Antibody edits against a MarR family regulator

The target was a MarR family winged helix-turn-helix transcriptional regulator from Chitinophagaceae: MIPSKEFEHIRNTLDAITSLRSAMRQFISKKIKEGNYDITYEMMQLLLVLWRGHEVNQQEIANLLIKNKASITPLIDNLSKRKLVVRTEDPSDRRNKIIALTKAGREYMEAFSPVLDDFFHRIETGVTMAELEMVSEVLMKMRRNLVS

The starting binder was an antibody Fv: VH: EVQLVESGGGLVQPGGSLRLSCAASGFTFSNYAMNWVRQAPGKGLEWVGEIRTMFFDYTTHYAESVKGRFTISRDDSKNSLYLQMNSLKTEDTAVYYCARLPNSGYLFGDPTYKESPWGQGTTVTVSS VL: DIVMTQTPLSLSVTPGQPASISCKSSQSFHPLIEGMFLNWVLQKPGQSPQRLIYEASKRSSGVPDRFSGSGSGTDFTLKISRVEAEDVGVYYCMQLRRRKTFGQGTKLEIK

Folding the sequences together gives this model.
Amino acid sequence: MIPSKEFEHIRNTLDAITSLRSAMRQFISKKIKEGNYDITYEMMQLLLVLWRGHEVNQQEIANLLIKNKASITPLIDNLSKRKLVVRTEDPSDRRNKIIALTKAGREYMEAFSPVLDDFFHRIETGVTMAELEMVSEVLMKMRRNLVS
Amino acid sequence: EVQLVESGGGLVQPGGSLRLSCAASGFTFSNYAMNWVRQAPGKGLEWVGEIRTMFFDYTTHYAESVKGRFTISRDDSKNSLYLQMNSLKTEDTAVYYCARLPNSGYLFGDPTYKESPWGQGTTVTVSS
Amino acid sequence: DIVMTQTPLSLSVTPGQPASISCKSSQSFHPLIEGMFLNWVLQKPGQSPQRLIYEASKRSSGVPDRFSGSGSGTDFTLKISRVEAEDVGVYYCMQLRRRKTFGQGTKLEIK
């Protein structure tokens, strides 16, 4: 094959992005298991979205996690059963249910926070502020090229 | 350091329009929801509205007192927040602040618990 | 909208004495959420507002430990154990649900 060198660098970049995502998932999943947090990675992702933040509705969660609404509902149901999240009324629209952490959910995430701190310290090792800024700008540009 | 600088305030007649800007620096503006808050002379603080990040499709919410008349927008490439004010009333006379307030839309928790900066404000006077 | 009602609206305090400010919401927050959406903000004379307390009881960075927040449900309190001259200004409670609202403000002055 006589490969096009035009795509060599972008293919390597996409492979790197995929590899990083996999490593991030593996790191967090291992810590969940080791710490006996007794939830799935996907449930932890949902808890992270809600942590120290405001309420979000199911569609906003789905958009943020890049999942369809139907796949989010079982996660919310499971976390609600564990008393870590609750569905509440939107004060401006009582037909719009929104999701928030309970006190137990916040305490659960506070217990998880050393894991997240360790993750951030490890992943930024040997990476400069300037490199992070440049990578963020490039990744956002690539994303914009694929969405309208 | 984190800075928010409002501009575009001035004197305008009732029924008129005015556009405020807020220039942000010292943080990655595109990652944060932004808010407008106002303070009428001798009165308390009143939230005007918010605009969320691209991950929430730049959705906006407004206080009832300004809904339909005011529009919040942002330009992430210019680190700028805007407030378009139409059909202005004397009751809209206030100092207008931009602020970074706690919000949702963060994959690893809301970082604003550590810091919630406000600008210095820009004055809007609506009178004939 | 959730109405936040502060009492008192004005407070004059001798330096070194305690102060207490009450904030009451028109709707109860869900009992499992508590004060997660409740902040206290201080506006010193001639300055922009700045946050003192978040999540009803947590002090922002650089806020002296003489400031403390408490409360749940509809009733929240900000306490200053010993008022100092630098504490002069207007204190607002603020709820951070989607349509954010402030209390009327409590002006703190030194006798």

The site centered on the target's loop at H54 and E55, flanked by helices bearing R52, E60 and R106 and a strand bearing V86. Numbering is sequential along each chain. All structures and outcomes came from computation, and none was confirmed by experiment. Each variant was compared with the reference, the best design up to that point.

In the variant with heavy-chain G109P and D110Y, the binder's predicted hold on the target was far weaker. The original residues had made backbone hydrogen bonds to target L48 and W51. Proline lacks an amide hydrogen and restricts the backbone, which might have disrupted that pairing, but the variant could not be placed reliably.

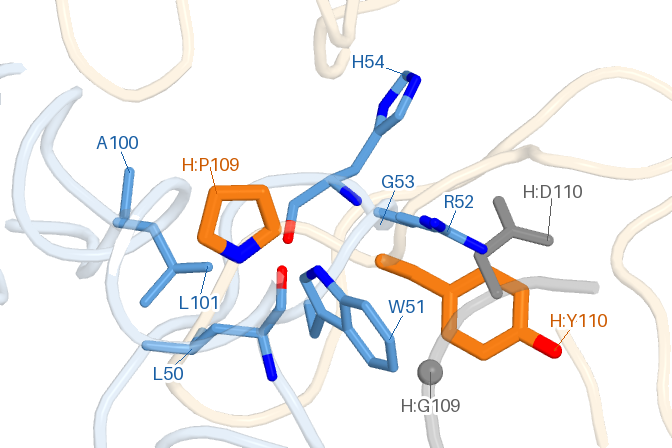
Heavy-chain G109P and D110Y are overlaid on the earlier pose near target W51 and R52, with old side chains gray, new ones orange and target residues blue. Only one of the repeated predictions is pictured each time, with dashes for its possible hydrogen bonds; the description keeps to bonds found in a majority of the models.

My read on heavy-chain G105I with light-chain F37R was a probable loss in predicted affinity. The glycine had grazed target L64, while the phenylalanine had rested against target H54 and E55. Added bulk or the missing ring could have been responsible; the new pose was too uncertain to tell.

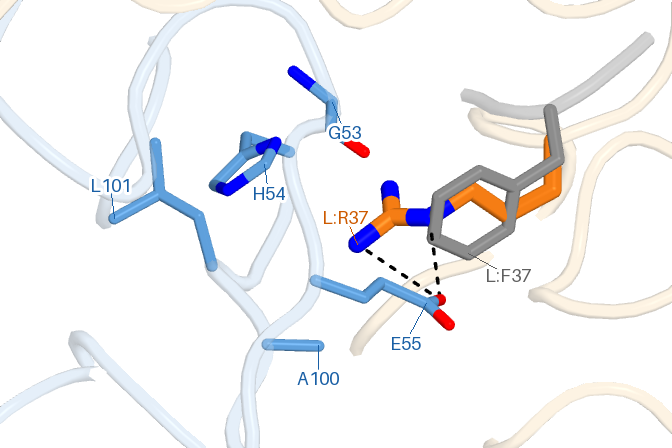
Light-chain F37R is shown beside target H54 and E55.

Against the reference, light-chain L32H with R98K was predicted to bind more weakly. Histidine kept leucine's contacts with target T102 and K103. Lysine, however, formed a salt bridge with target D90 in place of arginine's with E60, suggesting that keeping the charge did not guarantee keeping the partner.

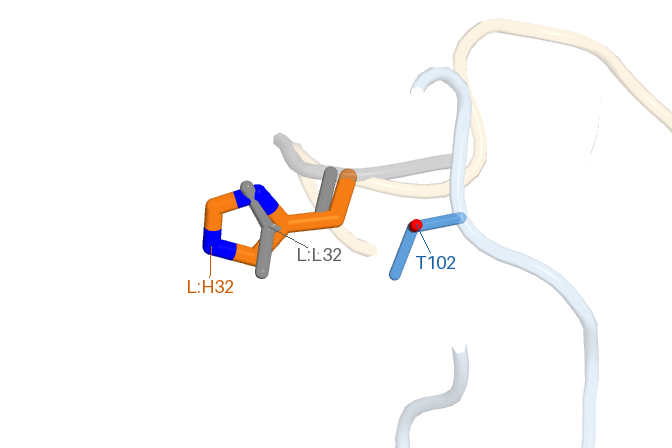
Light-chain L32H is shown beside target T102.

Heavy-chain P102L with light-chain E55Q was modelled as strongly affinity-enhancing, and became the reference. Leucine, like proline, only brushed target H54, while glutamine gained packing and a hydrogen bond with target R106. Contacts also changed along CDR-H3, where heavy-chain Y106 gained a bond to the backbone of target L64. Removing proline may have let that loop settle differently.

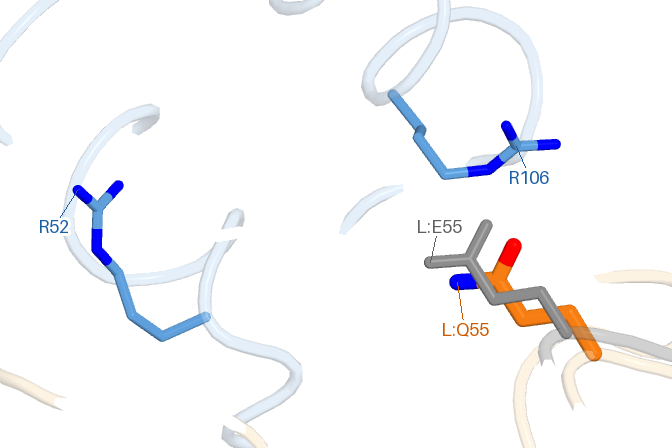
Light-chain E55Q is shown with target R52 and R106.

The computed outcome for heavy-chain F108R with light-chain R97G was positive for binding, and both edits were carried forward. The phenylalanine had lain against hydrophobic target residues M24, I28, F119 and F120. In a shifted pose, arginine instead hydrogen-bonded to target S113 and formed a salt bridge with D117. These polar contacts may have outweighed the salt bridge to target E55 that disappeared with light-chain R97.

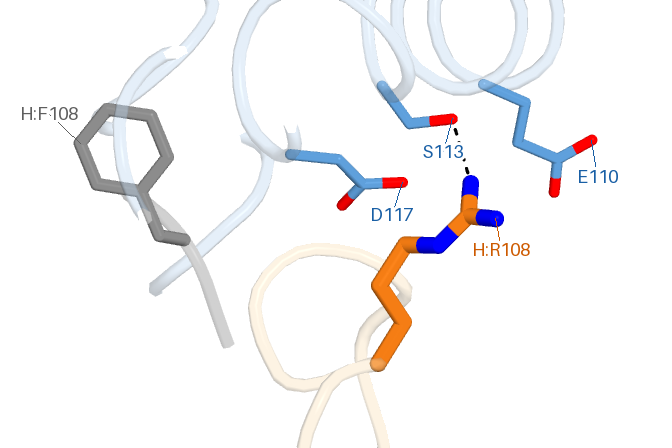
Heavy-chain F108R is shown near target S113 and D117, with the old binder laid onto the new pose.

For heavy-chain F55L with light-chain R98K, the predicted binding outlook was strongly negative. The phenylalanine had spanned target V49, R52 and L64, whereas leucine reached only L64. Lysine lost arginine's salt bridges to target E55 and E60. Both edits were chemically conservative, yet each apparently lacked the reach or shape of the original.

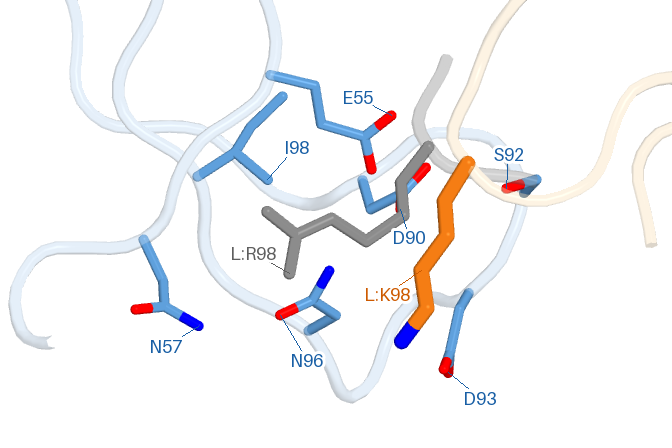
Light-chain R98K is shown among target E55, D90 and I98.

With heavy-chain Y106W and light-chain H30F, the modelled grip was weaker. Tryptophan kept tyrosine's packing against target W51, R52, L116 and F120 and added L48, but lost a hydrogen bond to R52. The new phenylalanine gave up histidine's contact with target V86, and nearby light-chain L32 came away from target T102 and K103, suggesting a disturbed CDR-L1.

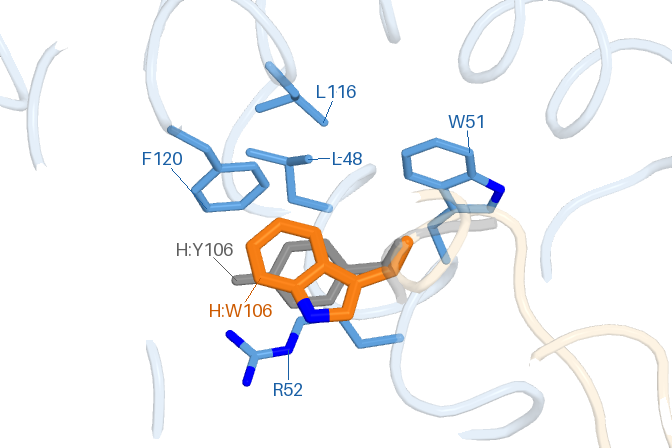
Heavy-chain Y106W is shown among target L48, W51, R52, L116 and F120.

I read heavy-chain F56Q with S104W as a large expected loss in affinity. The phenylalanine had covered target R52, G53, V56 and L64, a patch that polar glutamine merely skimmed. Tryptophan found target H54 and R106 but sacrificed serine's hydrogen bond to the backbone of target W51. Heavy-chain R52 also lost its salt bridge to target E60. Either edit could have done the damage.

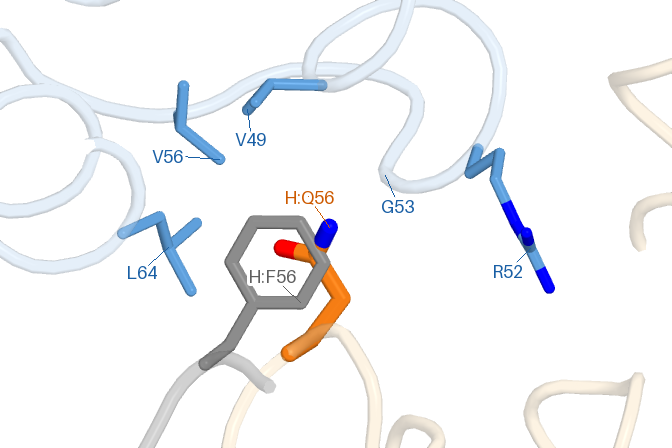
Heavy-chain F56Q is shown with target R52, G53, V56 and L64.

Light-chain Q55E with G97R was predicted to bind more strongly than the reference, and replaced it. Both edits restored starting residues. Glutamate formed a salt bridge with target R106, which glutamine by then scarcely reached. Arginine, where glycine had made no stable contact, paired with target E55 and hydrogen-bonded to T88. Matching charges at both sites plausibly explained the gain.

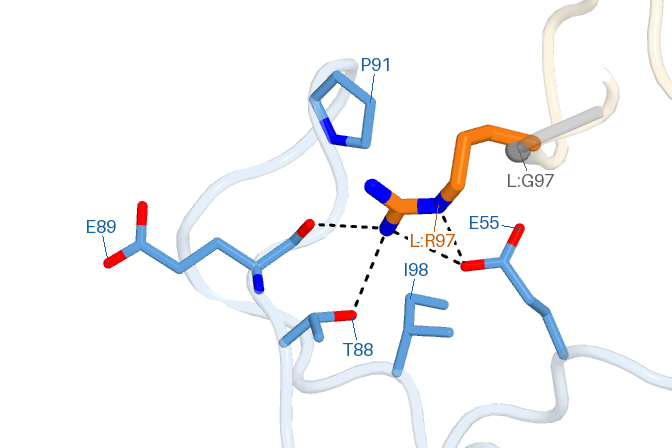
Light-chain G97R is shown near target E55 and T88.

Heavy-chain R52Y with G105L came out as affinity-reducing in the prediction. Tyrosine leaned on target H54 but could not replace arginine's salt bridge to target E60. Leucine added packing against target W51 and R106 where glycine had offered little, although neighboring heavy-chain S104 lost its bond to the backbone of target W51. The extra packing seemingly did not cover the losses.

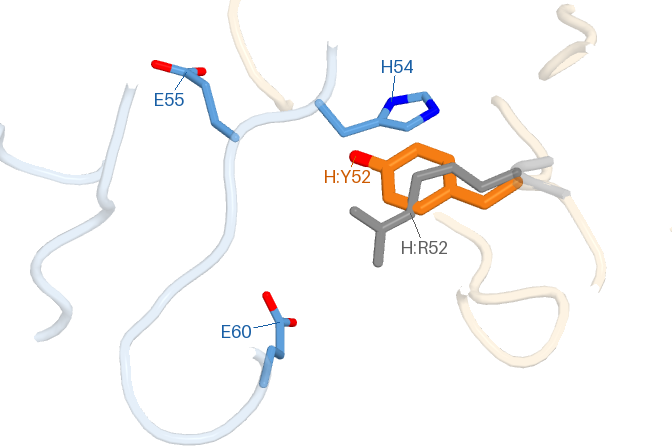
Heavy-chain R52Y is shown with target H54, E55 and E60.

The computed result for heavy-chain F55D with light-chain L32Q was sharply negative for binding. Aspartate gained a salt bridge to target R52 but surrendered the ring's packing across V49, R52 and L64. Glutamine kept target T102 and K103 while losing K83 and V86. A new charge pair appeared to be poor compensation for the lost hydrophobic contact.

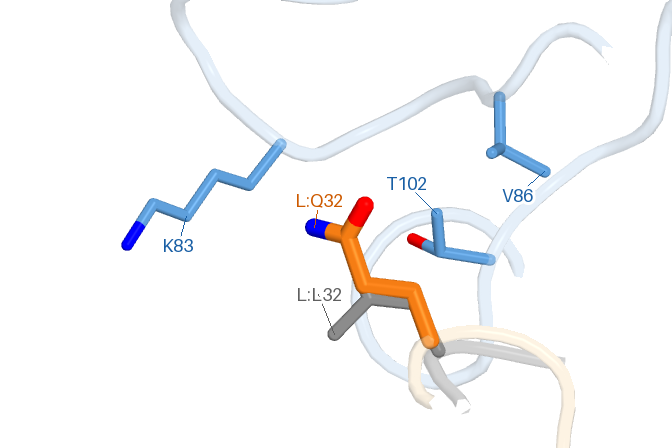
Light-chain L32Q is shown near target K83, V86 and T102.

The modelled binding outlook for light-chain I33M with E55Y was likely neutral, so the reference stayed. Methionine sat against target V86 as isoleucine had. Tyrosine traded the salt bridge with target R106 for packing against it, perhaps an even exchange, since aromatic rings often associate with arginine.

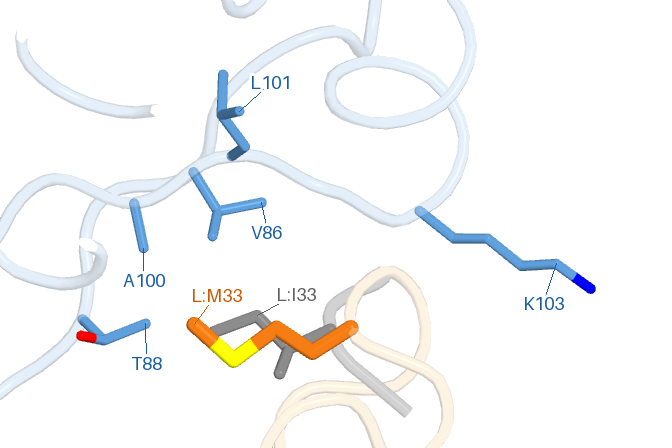
Light-chain I33M is shown near target V86, T88 and A100.

In the variant with heavy-chain N103D and light-chain L32E, the predicted hold was essentially unchanged, and neither edit was kept. Heavy-chain position 103 bonded to target H54 through its backbone before and after, which may explain its tolerance. Glutamate lost leucine's packing against target K83 and V86, and light-chain E34 lost its salt bridge to target K103. The contacts did not explain why this cost so little, but the result pointed toward heavy-chain F55D as the main liability in the earlier pair.

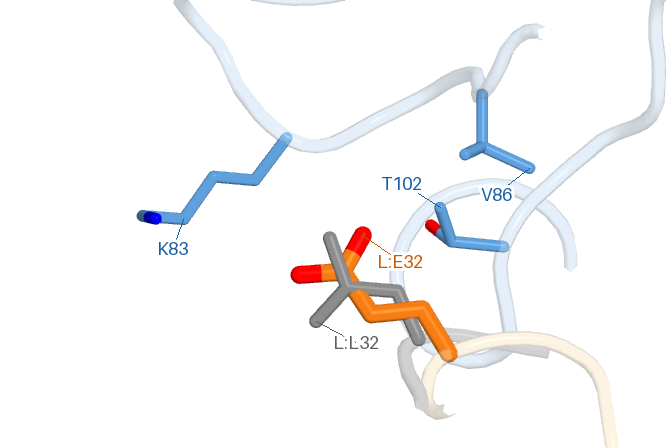
Light-chain L32E is shown near target K83, V86 and T102.

My read on heavy-chain N103E with Y106W was probably no real difference in computed affinity, and the reference stood. The backbone bond to target H54 persisted, and tryptophan occupied tyrosine's patch of target L48, W51, R52, L116 and F120. That hinted that light-chain H30F had driven the earlier loss alongside tryptophan, though the backgrounds differed.

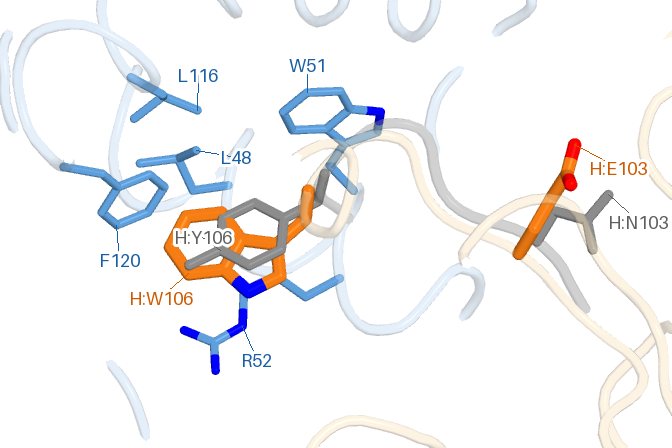
Heavy-chain Y106W and N103E are shown with target L48, W51, R52, L116 and F120.

The best design overall was the reference reached with light-chain Q55E and G97R: VH: EVQLVESGGGLVQPGGSLRLSCAASGFTFSNYAMNWVRQAPGKGLEWVGEIRTMFFDYTTHYAESVKGRFTISRDDSKNSLYLQMNSLKTEDTAVYYCARLLNSGYLRGDPTYKESPWGQGTTVTVSS VL: DIVMTQTPLSLSVTPGQPASISCKSSQSFHPLIEGMFLNWVLQKPGQSPQRLIYEASKRSSGVPDRFSGSGSGTDFTLKISRVEAEDVGVYYCMQLRRRKTFGQGTKLEIK

It differed from the start only by heavy-chain P102L and F108R. Together these gave far better predicted binding and a confidently modelled interface, though neither was tested alone.

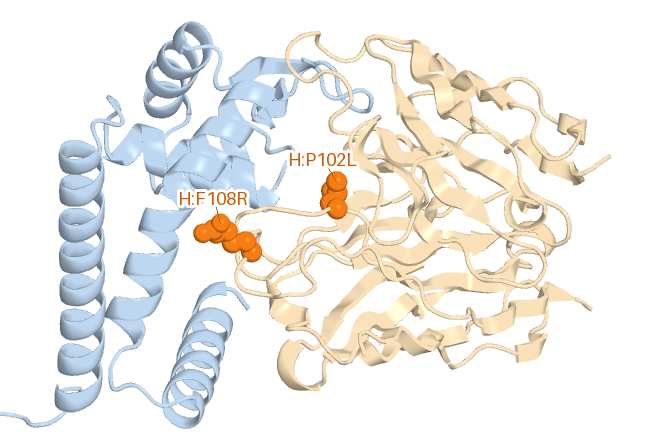
The final complex is shown with the target pale blue, the binder pale orange and side chains that differ from the start as orange spheres.

So what did this target want? In the heavy chain, the predictions favored leucine at 102 beside target H54, arginine at 108 facing target S113 and D117, and phenylalanines at 55 and 56 over target V49 and L64, with either tyrosine or tryptophan at 106. They also favored matched charges: heavy-chain R52 and light-chain R98 at target E60, light-chain R97 at target E55, and light-chain E55 at target R106, where tyrosine also served. Heavy-chain 103 and light-chain 32 and 33 allowed some variation.

With the caution that every edit came in a pair, the predictions argued against removing those phenylalanines or light-chain F37, exchanging light-chain R98 for lysine or H30 for phenylalanine, enlarging heavy-chain S104 or G105, and putting proline and tyrosine at heavy-chain 109 and 110.